# Reshaping a minibinder against a MarR family regulator

The starting design is a 78-residue minibinder with three helices, set against a MarR family winged helix-turn-helix transcriptional regulator from an unclassified Bosea.

Target sequence: MKTEDMLIGALLRVPAQAIQRRLIKELNASGFDELRLPHMAVLQFPGPDGVRPGTLAERAGMSKQAMNQLLRSLEASGYIARSDLPGESGARVIRLTERGDAAFSKMVESLRDIEREWRAELGSERFGQLKALLFHVWDSPLAR

Starting binder: MDAWDRYWELSQKLRDFAKFARGEMGLEEANRAFNEASETFFKLFRRAVREGNEELMFALLLIMIHIIHLYRRGWRRR

This is the structural model for those sequences.
Amino acid sequence: MKTEDMLIGALLRVPAQAIQRRLIKELNASGFDELRLPHMAVLQFPGPDGVRPGTLAERAGMSKQAMNQLLRSLEASGYIARSDLPGESGARVIRLTERGDAAFSKMVESLRDIEREWRAELGSERFGQLKALLFHVWDSPLAR
Amino acid sequence: MDAWDRYWELSQKLRDFAKFARGEMGLEEANRAFNEASETFFKLFRRAVREGNEELMFALLLIMIHIIHLYRRGWRRR
Repeated sequence: MKTEDMLIGALLRVPAQAIQRRLIKELNASGFDELRLPHMAVLQFPGPDGVRPGTLAERAGMSKQAMNQLLRSLEASGYIARSDLPGESGARVIRLTERGDAAFSKMVESLRDIEREWRAELGSERFGQLKALLFHVWDSPLAR
Repeated sequence: MDAWDRYWELSQKLRDFAKFARGEMGLEEANRAFNEASETFFKLFRRAVREGNEELMFALLLIMIHIIHLYRRGWRRR
């Protein structure tokens, strides 16, 4: 198959979908197989200071009841914990546990691993050229 | 506004977080940018869930993993 036989839409979509499948596969293989897309979305947002469940529900556009179900699932699996705010008895925030931080770190590591593999397959120079071209498109009206 | 126009706007915030990760942005400015990115993310993610748009859900997850990674790096430099 020659390059001229391919349109760029297919050339972009197939690798992008492979990246998506690889991320899910890596999380499952590393023992984070309880996480679903809504869990992954929510898991990203307890920052260093934590977040109140009501704030997260409001941001996510979910009822407090639906958010609490998600949070209970994440808590039962050990990804988050609830804690009191300093000096505010009864005011609870959610924070990532060590396991929750590990799950997020695995997401980042998986994406970095993919780039390292592409660099190895294509060569550092050609991979750098690919990223520069994609960045040019990204930083232009073509991506608008 | 089209959801992908909003996605594009969210992706442009990578510029801010790259600066923060390099120590070229103050914490208060970075926190404000993160709150804006978070609000945009949740609006789009809720829309994607409502519409069954899995492609947009994954795009949003990938871009927020990237933003949060850079944001945490900026925190660690402090």

The binder's first helix rests near target W138 and D139. Its second lays phenylalanines against target A41 and F45. Its third runs from target R13 to target D101, crossing a largely hydrophobic surface.

All structures and outcomes here come from a prediction model, and real binding may differ. Each variant mutates the template, meaning the best binder so far. Residues are the binder's unless labelled as the target's.

## 1. L14T

Problem: Will the target be bound less tightly after L14T in helix 1?

Solution: No, predicted binding is about equal, and the template stays. L14 rests against target W138, while the smaller threonine only grazes it. That contact appears to contribute little.

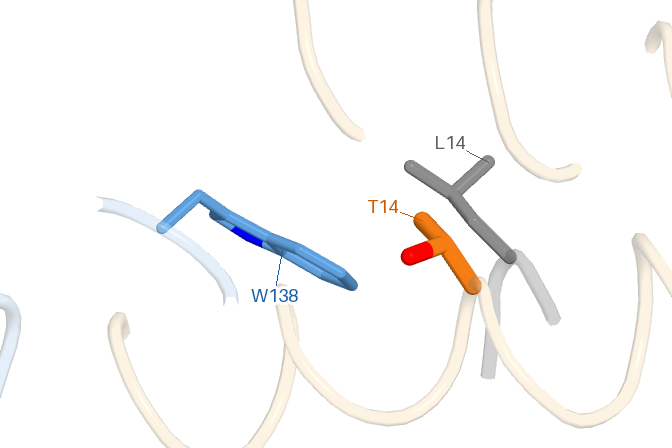
L14T beside target W138, with the old side chain gray, the new one orange and target residues blue. Throughout, dashed lines are the polar contacts of just the one model drawn; the text counts only contacts that most of the models share.

## 2. I68N

Problem: In what direction, if any, does I68N in helix 3 move binding?

Solution: Upward in the prediction, making this the new template. Asparagine keeps isoleucine's contacts with target Q44 and F104 and adds hydrogen bonds to that glutamine's side chain and backbone. I65 loses its backbone hydrogen bond to target Q44, but pairing amide with amide seems worth the trade.

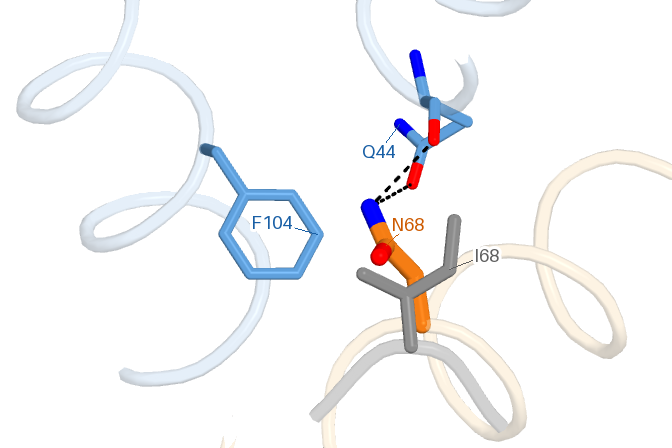
I68N with target Q44 and F104.

## 3. N35D, E39D, I65D and R72E

Problem: Are N35D and E39D in helix 2, with I65D and R72E in helix 3, likely to hurt the interaction?

Solution: Yes, predicted binding falls sharply, and the variant is dropped. No reliable arrangement emerges, so only the old contacts offer clues. N35 hydrogen-bonds to target R59, which E39 brushes. I65 touches target M107, and R72 pairs with target D101. Acid in a greasy patch and acid facing acid are both plausible culprits.

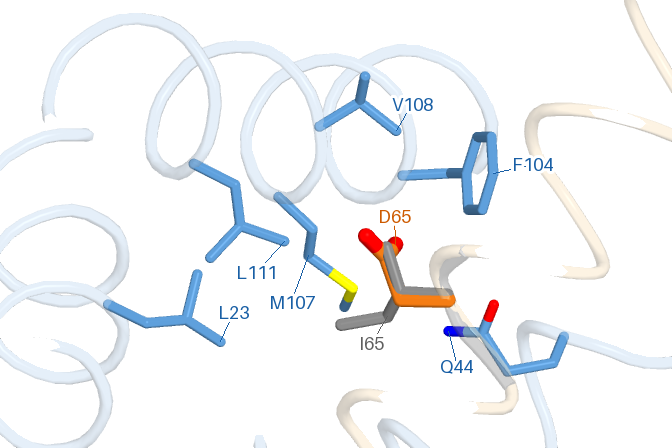
I65D laid onto the earlier pose, near target F104, M107, V108 and L111.

## 4. L14Y and R15A

Problem: Do L14Y and R15A in helix 1 loosen the hold on the target?

Solution: Yes, the modelled hold is weaker, so neither is kept. Tyrosine still meets target W138, as leucine does. Alanine gives up arginine's contact with that ring and its salt bridge to target D139, which makes R15A the likelier cause.

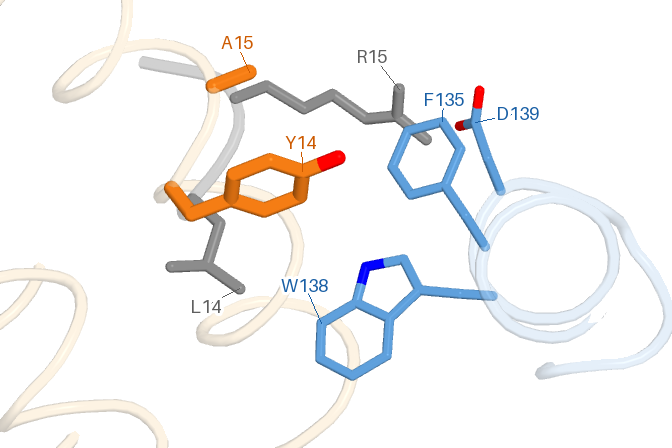
L14Y and R15A with target F135, W138 and D139.

## 5. E55R and R72P

Problem: Which way, if any, do E55R and R72P in helix 3 shift binding?

Solution: Far downward in the model, and the template stands. The salt bridges from E55 to target R13 and from R72 to target D101 vanish, and the binder shifts position. Proline may also distort the helix, though the two effects cannot be separated.

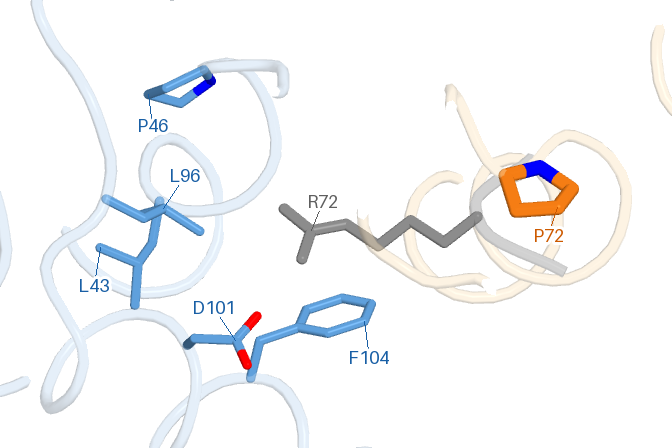
R72P near target D101 and F104.

## 6. L14M and L61E

Problem: Could L14M in helix 1 and L61E in helix 3 harm the interaction?

Solution: Yes, it is expected to weaken, and both are discarded. Methionine preserves the contact with target W138. Position 61 trades packing against target M40 for a salt bridge to target R36, while N68 loses its side-chain hydrogen bond to target Q44. The new charge pair may be poor compensation.

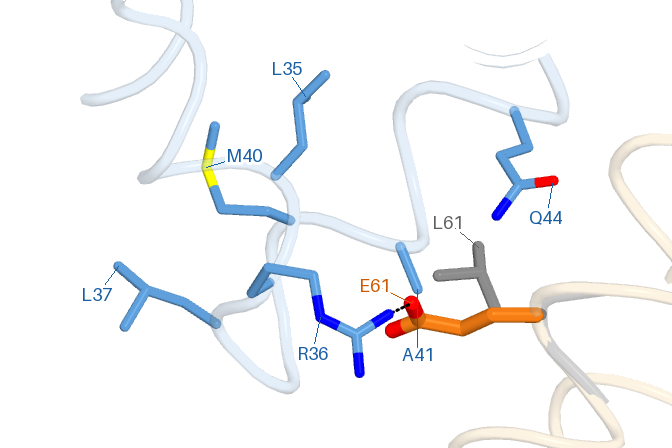
L61E near target R36, M40 and Q44.

## 7. R15K and N68D

Problem: Is the target held less tightly after R15K in helix 1 and N68D in helix 3?

Solution: Yes, less tightly by prediction, so the template is unchanged. Lysine retains arginine's contacts with target W138 and D139. Aspartate stays beside target Q44 but loses asparagine's hydrogen bonds, which points to the missing donor group as the cause.

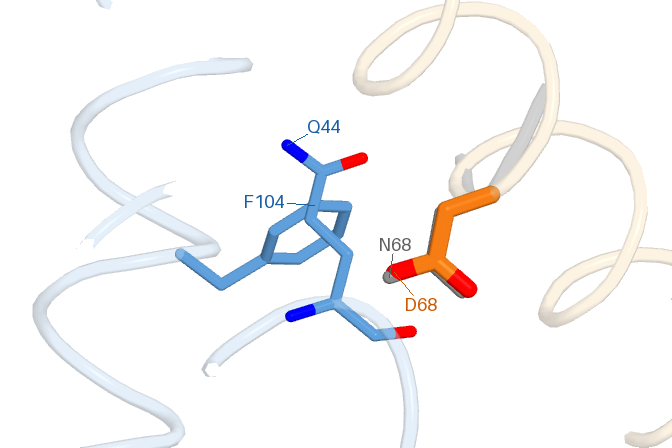
N68D with target Q44 and F104.

## 8. F45M

Problem: Where, if anywhere, does F45M in helix 2 take binding?

Solution: Computed binding stays roughly put, and F45 is retained. The ring touches target L37, P38 and A41, whereas methionine finds no lasting partner. I65 regains a backbone hydrogen bond to target Q44, which may offset the loss.

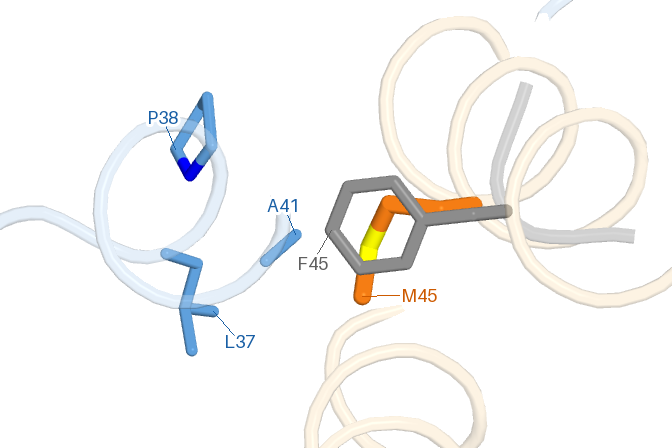
F45M near target L37, P38 and A41.

## 9. S11G, F17L, N53D and N68K

Problem: Would S11G and F17L in helix 1, N53D in a loop and N68K in helix 3 hurt the interaction?

Solution: Yes, the model expects weaker binding, and the set is dropped. Position 11 grazes target W138 either way, and positions 17 and 53 have no lasting target contacts. Lysine bonds to the backbone of target L43, Q44 and P46 but loses asparagine's bond to the glutamine side chain. L14 and R15 also leave target W138, so blame is hard to assign.

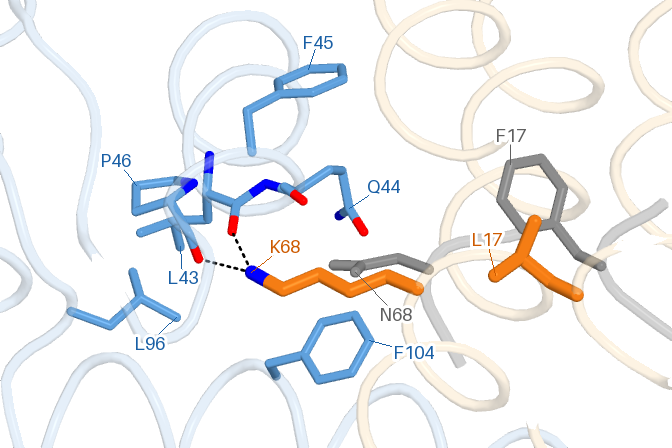
N68K and F17L, with target L43, Q44, P46 and F104.

## 10. F42W and A59S

Problem: Will binding be looser after F42W in helix 2 and A59S in helix 3?

Solution: No, it is predicted to tighten, and both join the template. Tryptophan keeps phenylalanine's contacts with target F45, R59 and A60, leaves target L56, and reaches target A41 and V42. Neither residue at 59 holds a target contact here, so the broader ring is the likelier contributor.

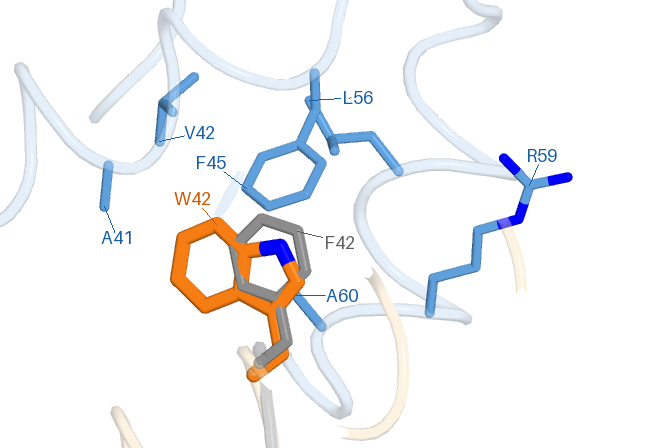
F42W among target A41, V42, F45, L56, R59 and A60.

## 11. S11G, F58L, L61I and L62I

Problem: In what direction, if any, does binding move with S11G in helix 1 and F58L, L61I and L62I in helix 3?

Solution: Upward, by prediction, and all four are carried forward. Position 11 still skims target W138, and L58 keeps phenylalanine's contacts with target Q20, I24 and L37. I61 extends from target M40 to target L37 and A41, while I62 exchanges target L111 for target L23. E55 gains a backbone hydrogen bond involving target Q20. Together, these side chains may seat the helix more snugly.

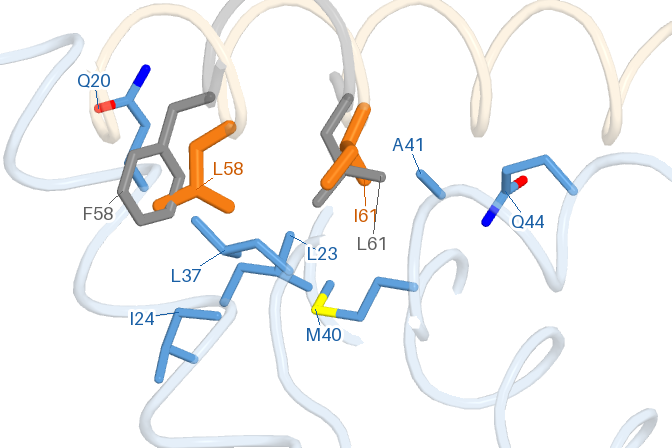
F58L and L61I with target Q20, I24, L37, M40 and A41.

## 12. W42F, S59A, I61L and H69D

Problem: Is the interaction likely to suffer from W42F in helix 2 with S59A, I61L and H69D in helix 3?

Solution: Yes, it weakens in the model, so the template stays. F42 lets go of target A41 and V42, and L61 of target L37 and A41. Alanine cannot make the hydrogen bond that S59 now forms with target Q20. D69 turns histidine's hydrogen bond with target R112 into a salt bridge, apparently too little to offset the three reversions.

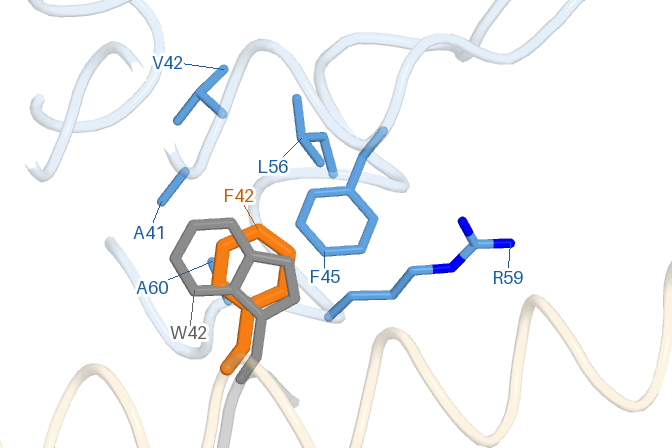
W42F among target A41, V42, F45, L56, R59 and A60.

## 13. F41I and M57V

Problem: Will the target be bound less tightly after F41I in helix 2 and M57V in helix 3?

Solution: Yes, much less tightly in the prediction, and neither is kept. I41 holds target F45 but loses the ring's contact with target A41. V57 touches target L37 as methionine does, yet E54 and L58 lose it. Smaller, beta-branched side chains may disturb the packing of both helices.

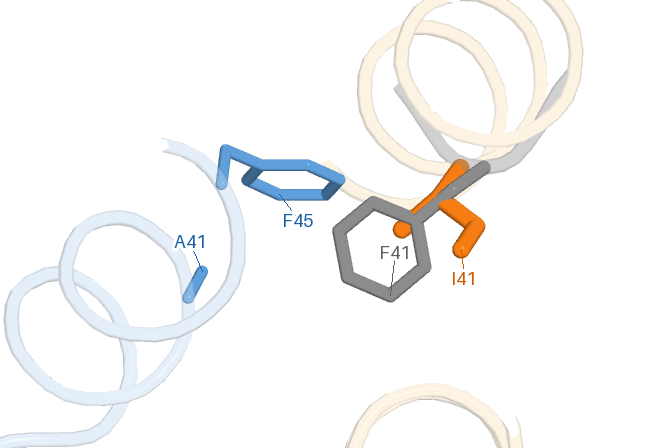
F41I with target A41 and F45.

## 14. I62W

Problem: Which way, if any, does I62W in helix 3 push binding?

Solution: Downward, as modelled, so isoleucine stays. Tryptophan leaves target Q20 and L23 for target I19 and L111, and E55 loses its backbone hydrogen bond with target Q20. The ring is probably too bulky for a site that accepts leucine and isoleucine.

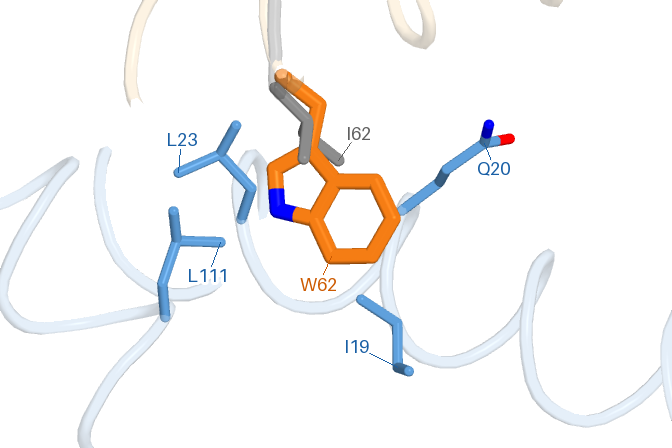
I62W near target I19, Q20, L23 and L111.

## 15. F34Y and I65M

Problem: Might F34Y in helix 2 and I65M in helix 3 hurt the interaction?

Solution: Yes, predicted binding declines, and both are set aside. Tyrosine only brushes target F45, where phenylalanine sits firmly, and neighbouring N35 loses target R59. Methionine keeps isoleucine's hydrophobic partners and adds a backbone hydrogen bond to target Q44. The helix 2 losses look more suspect, though neither mutation is tested alone.

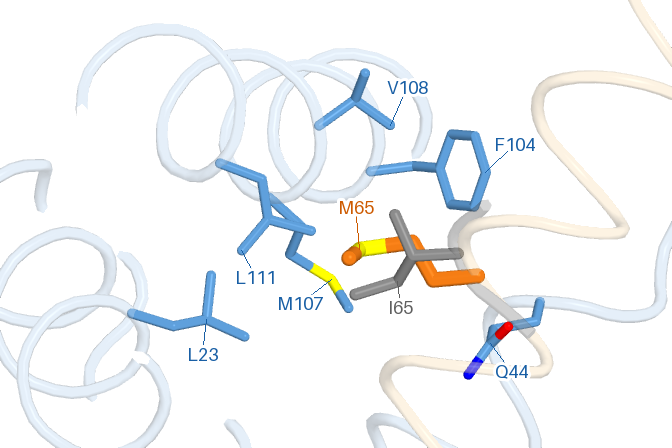
I65M with target Q44, F104, M107, V108 and L111.

## 16. L14I and E55D

Problem: Do L14I in helix 1 and E55D in helix 3 weaken the grip?

Solution: No, the computed grip is about the same, and the template remains. I14 loosens its contact with target W138. The shorter D55 loses the salt bridge to target R13 and the contact with target Q17, but keeps the backbone hydrogen bond with target Q20. That salt bridge therefore seems dispensable here.

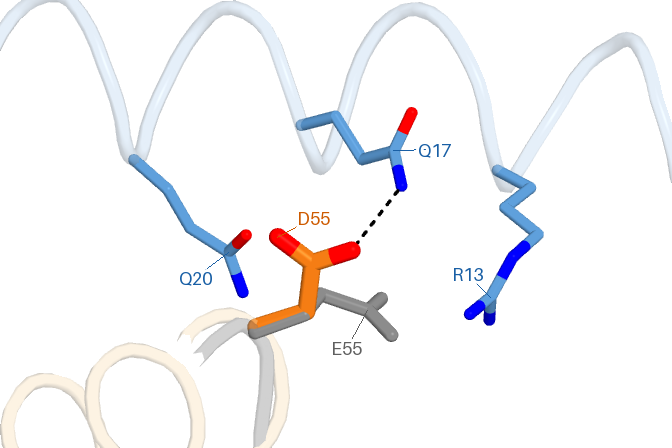
E55D near target R13, Q17 and Q20.

## 17. E39R, F41L, R46K and E55M

Problem: Where, if anywhere, does binding go with E39R, F41L and R46K in helix 2 and E55M in helix 3?

Solution: Steeply down in the prediction, and none is kept. R39 moves against target R59, like charge beside like. K46 shifts arginine's hydrogen bond from the backbone of target A60 to that of target G61. Of glutamate's partners, M55 keeps only target Q17. L41 loses target A41, as I41 does, hinting that the ring matters.

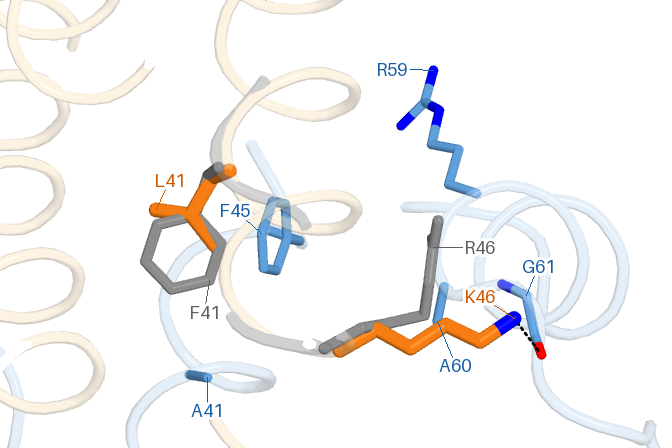
R46K and F41L with target A41, F45, A60 and G61.

## 18. E55R and R72L

Problem: Are E55R and R72L in helix 3 likely to hurt the interaction?

Solution: Yes, severely in the model, so the template holds. R55 puts positive charge beside target R13, where glutamate is attracted. L72 touches target P48 and F104 but cannot replace arginine's salt bridge to target D101. With no proline involved this time, mismatched charge is a plausible explanation.

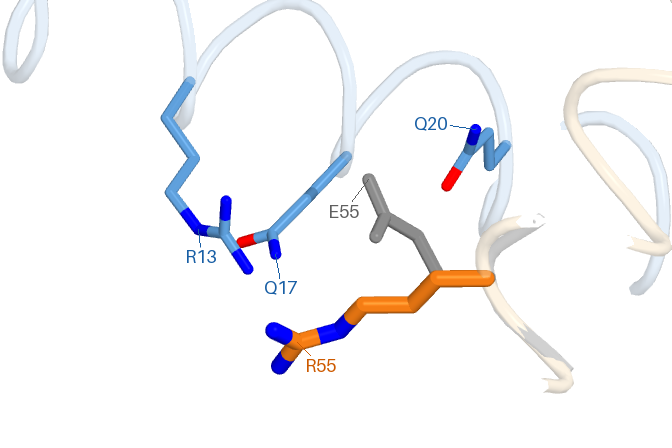
E55R near target R13, Q17 and Q20.

## What this target wants

The best design is variant 11, carrying S11G, F42W, F58L, A59S, L61I, L62I and I68N. Its interface is confidently modelled, and its predicted binding is far better than the starting design's.

Final binder: MDAWDRYWELGQKLRDFAKFARGEMGLEEANRAFNEASETFWKLFRRAVREGNEELMLSLIIIMIHINHLYRRGWRRR

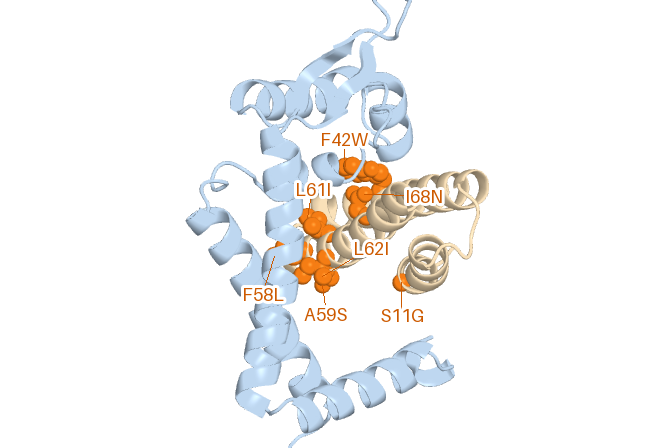
The final complex, with the target pale blue, the binder pale orange and side chains that differ from the start as orange spheres.

The predictions favor aromatic rings on helix 2, with F34, F41 and W42 gathered around target F45. On helix 3 they favor medium-sized hydrophobic side chains at 57, 58, 61, 62 and 65, covering target L23, L37, M40 and M107. The clearest single gain is N68, a neutral amide that hydrogen-bonds to target Q44.

They also favor R72 facing target D101, an acid at 55 near target R13, and a base at 15 near target D139, although these positions only change alongside others. Positions 14 and 45 appear more forgiving.

The predictions argue against tryptophan at 62 and, less directly, against losing the ring at 41, placing charge at 61, 65 or 68, or setting like charges face to face.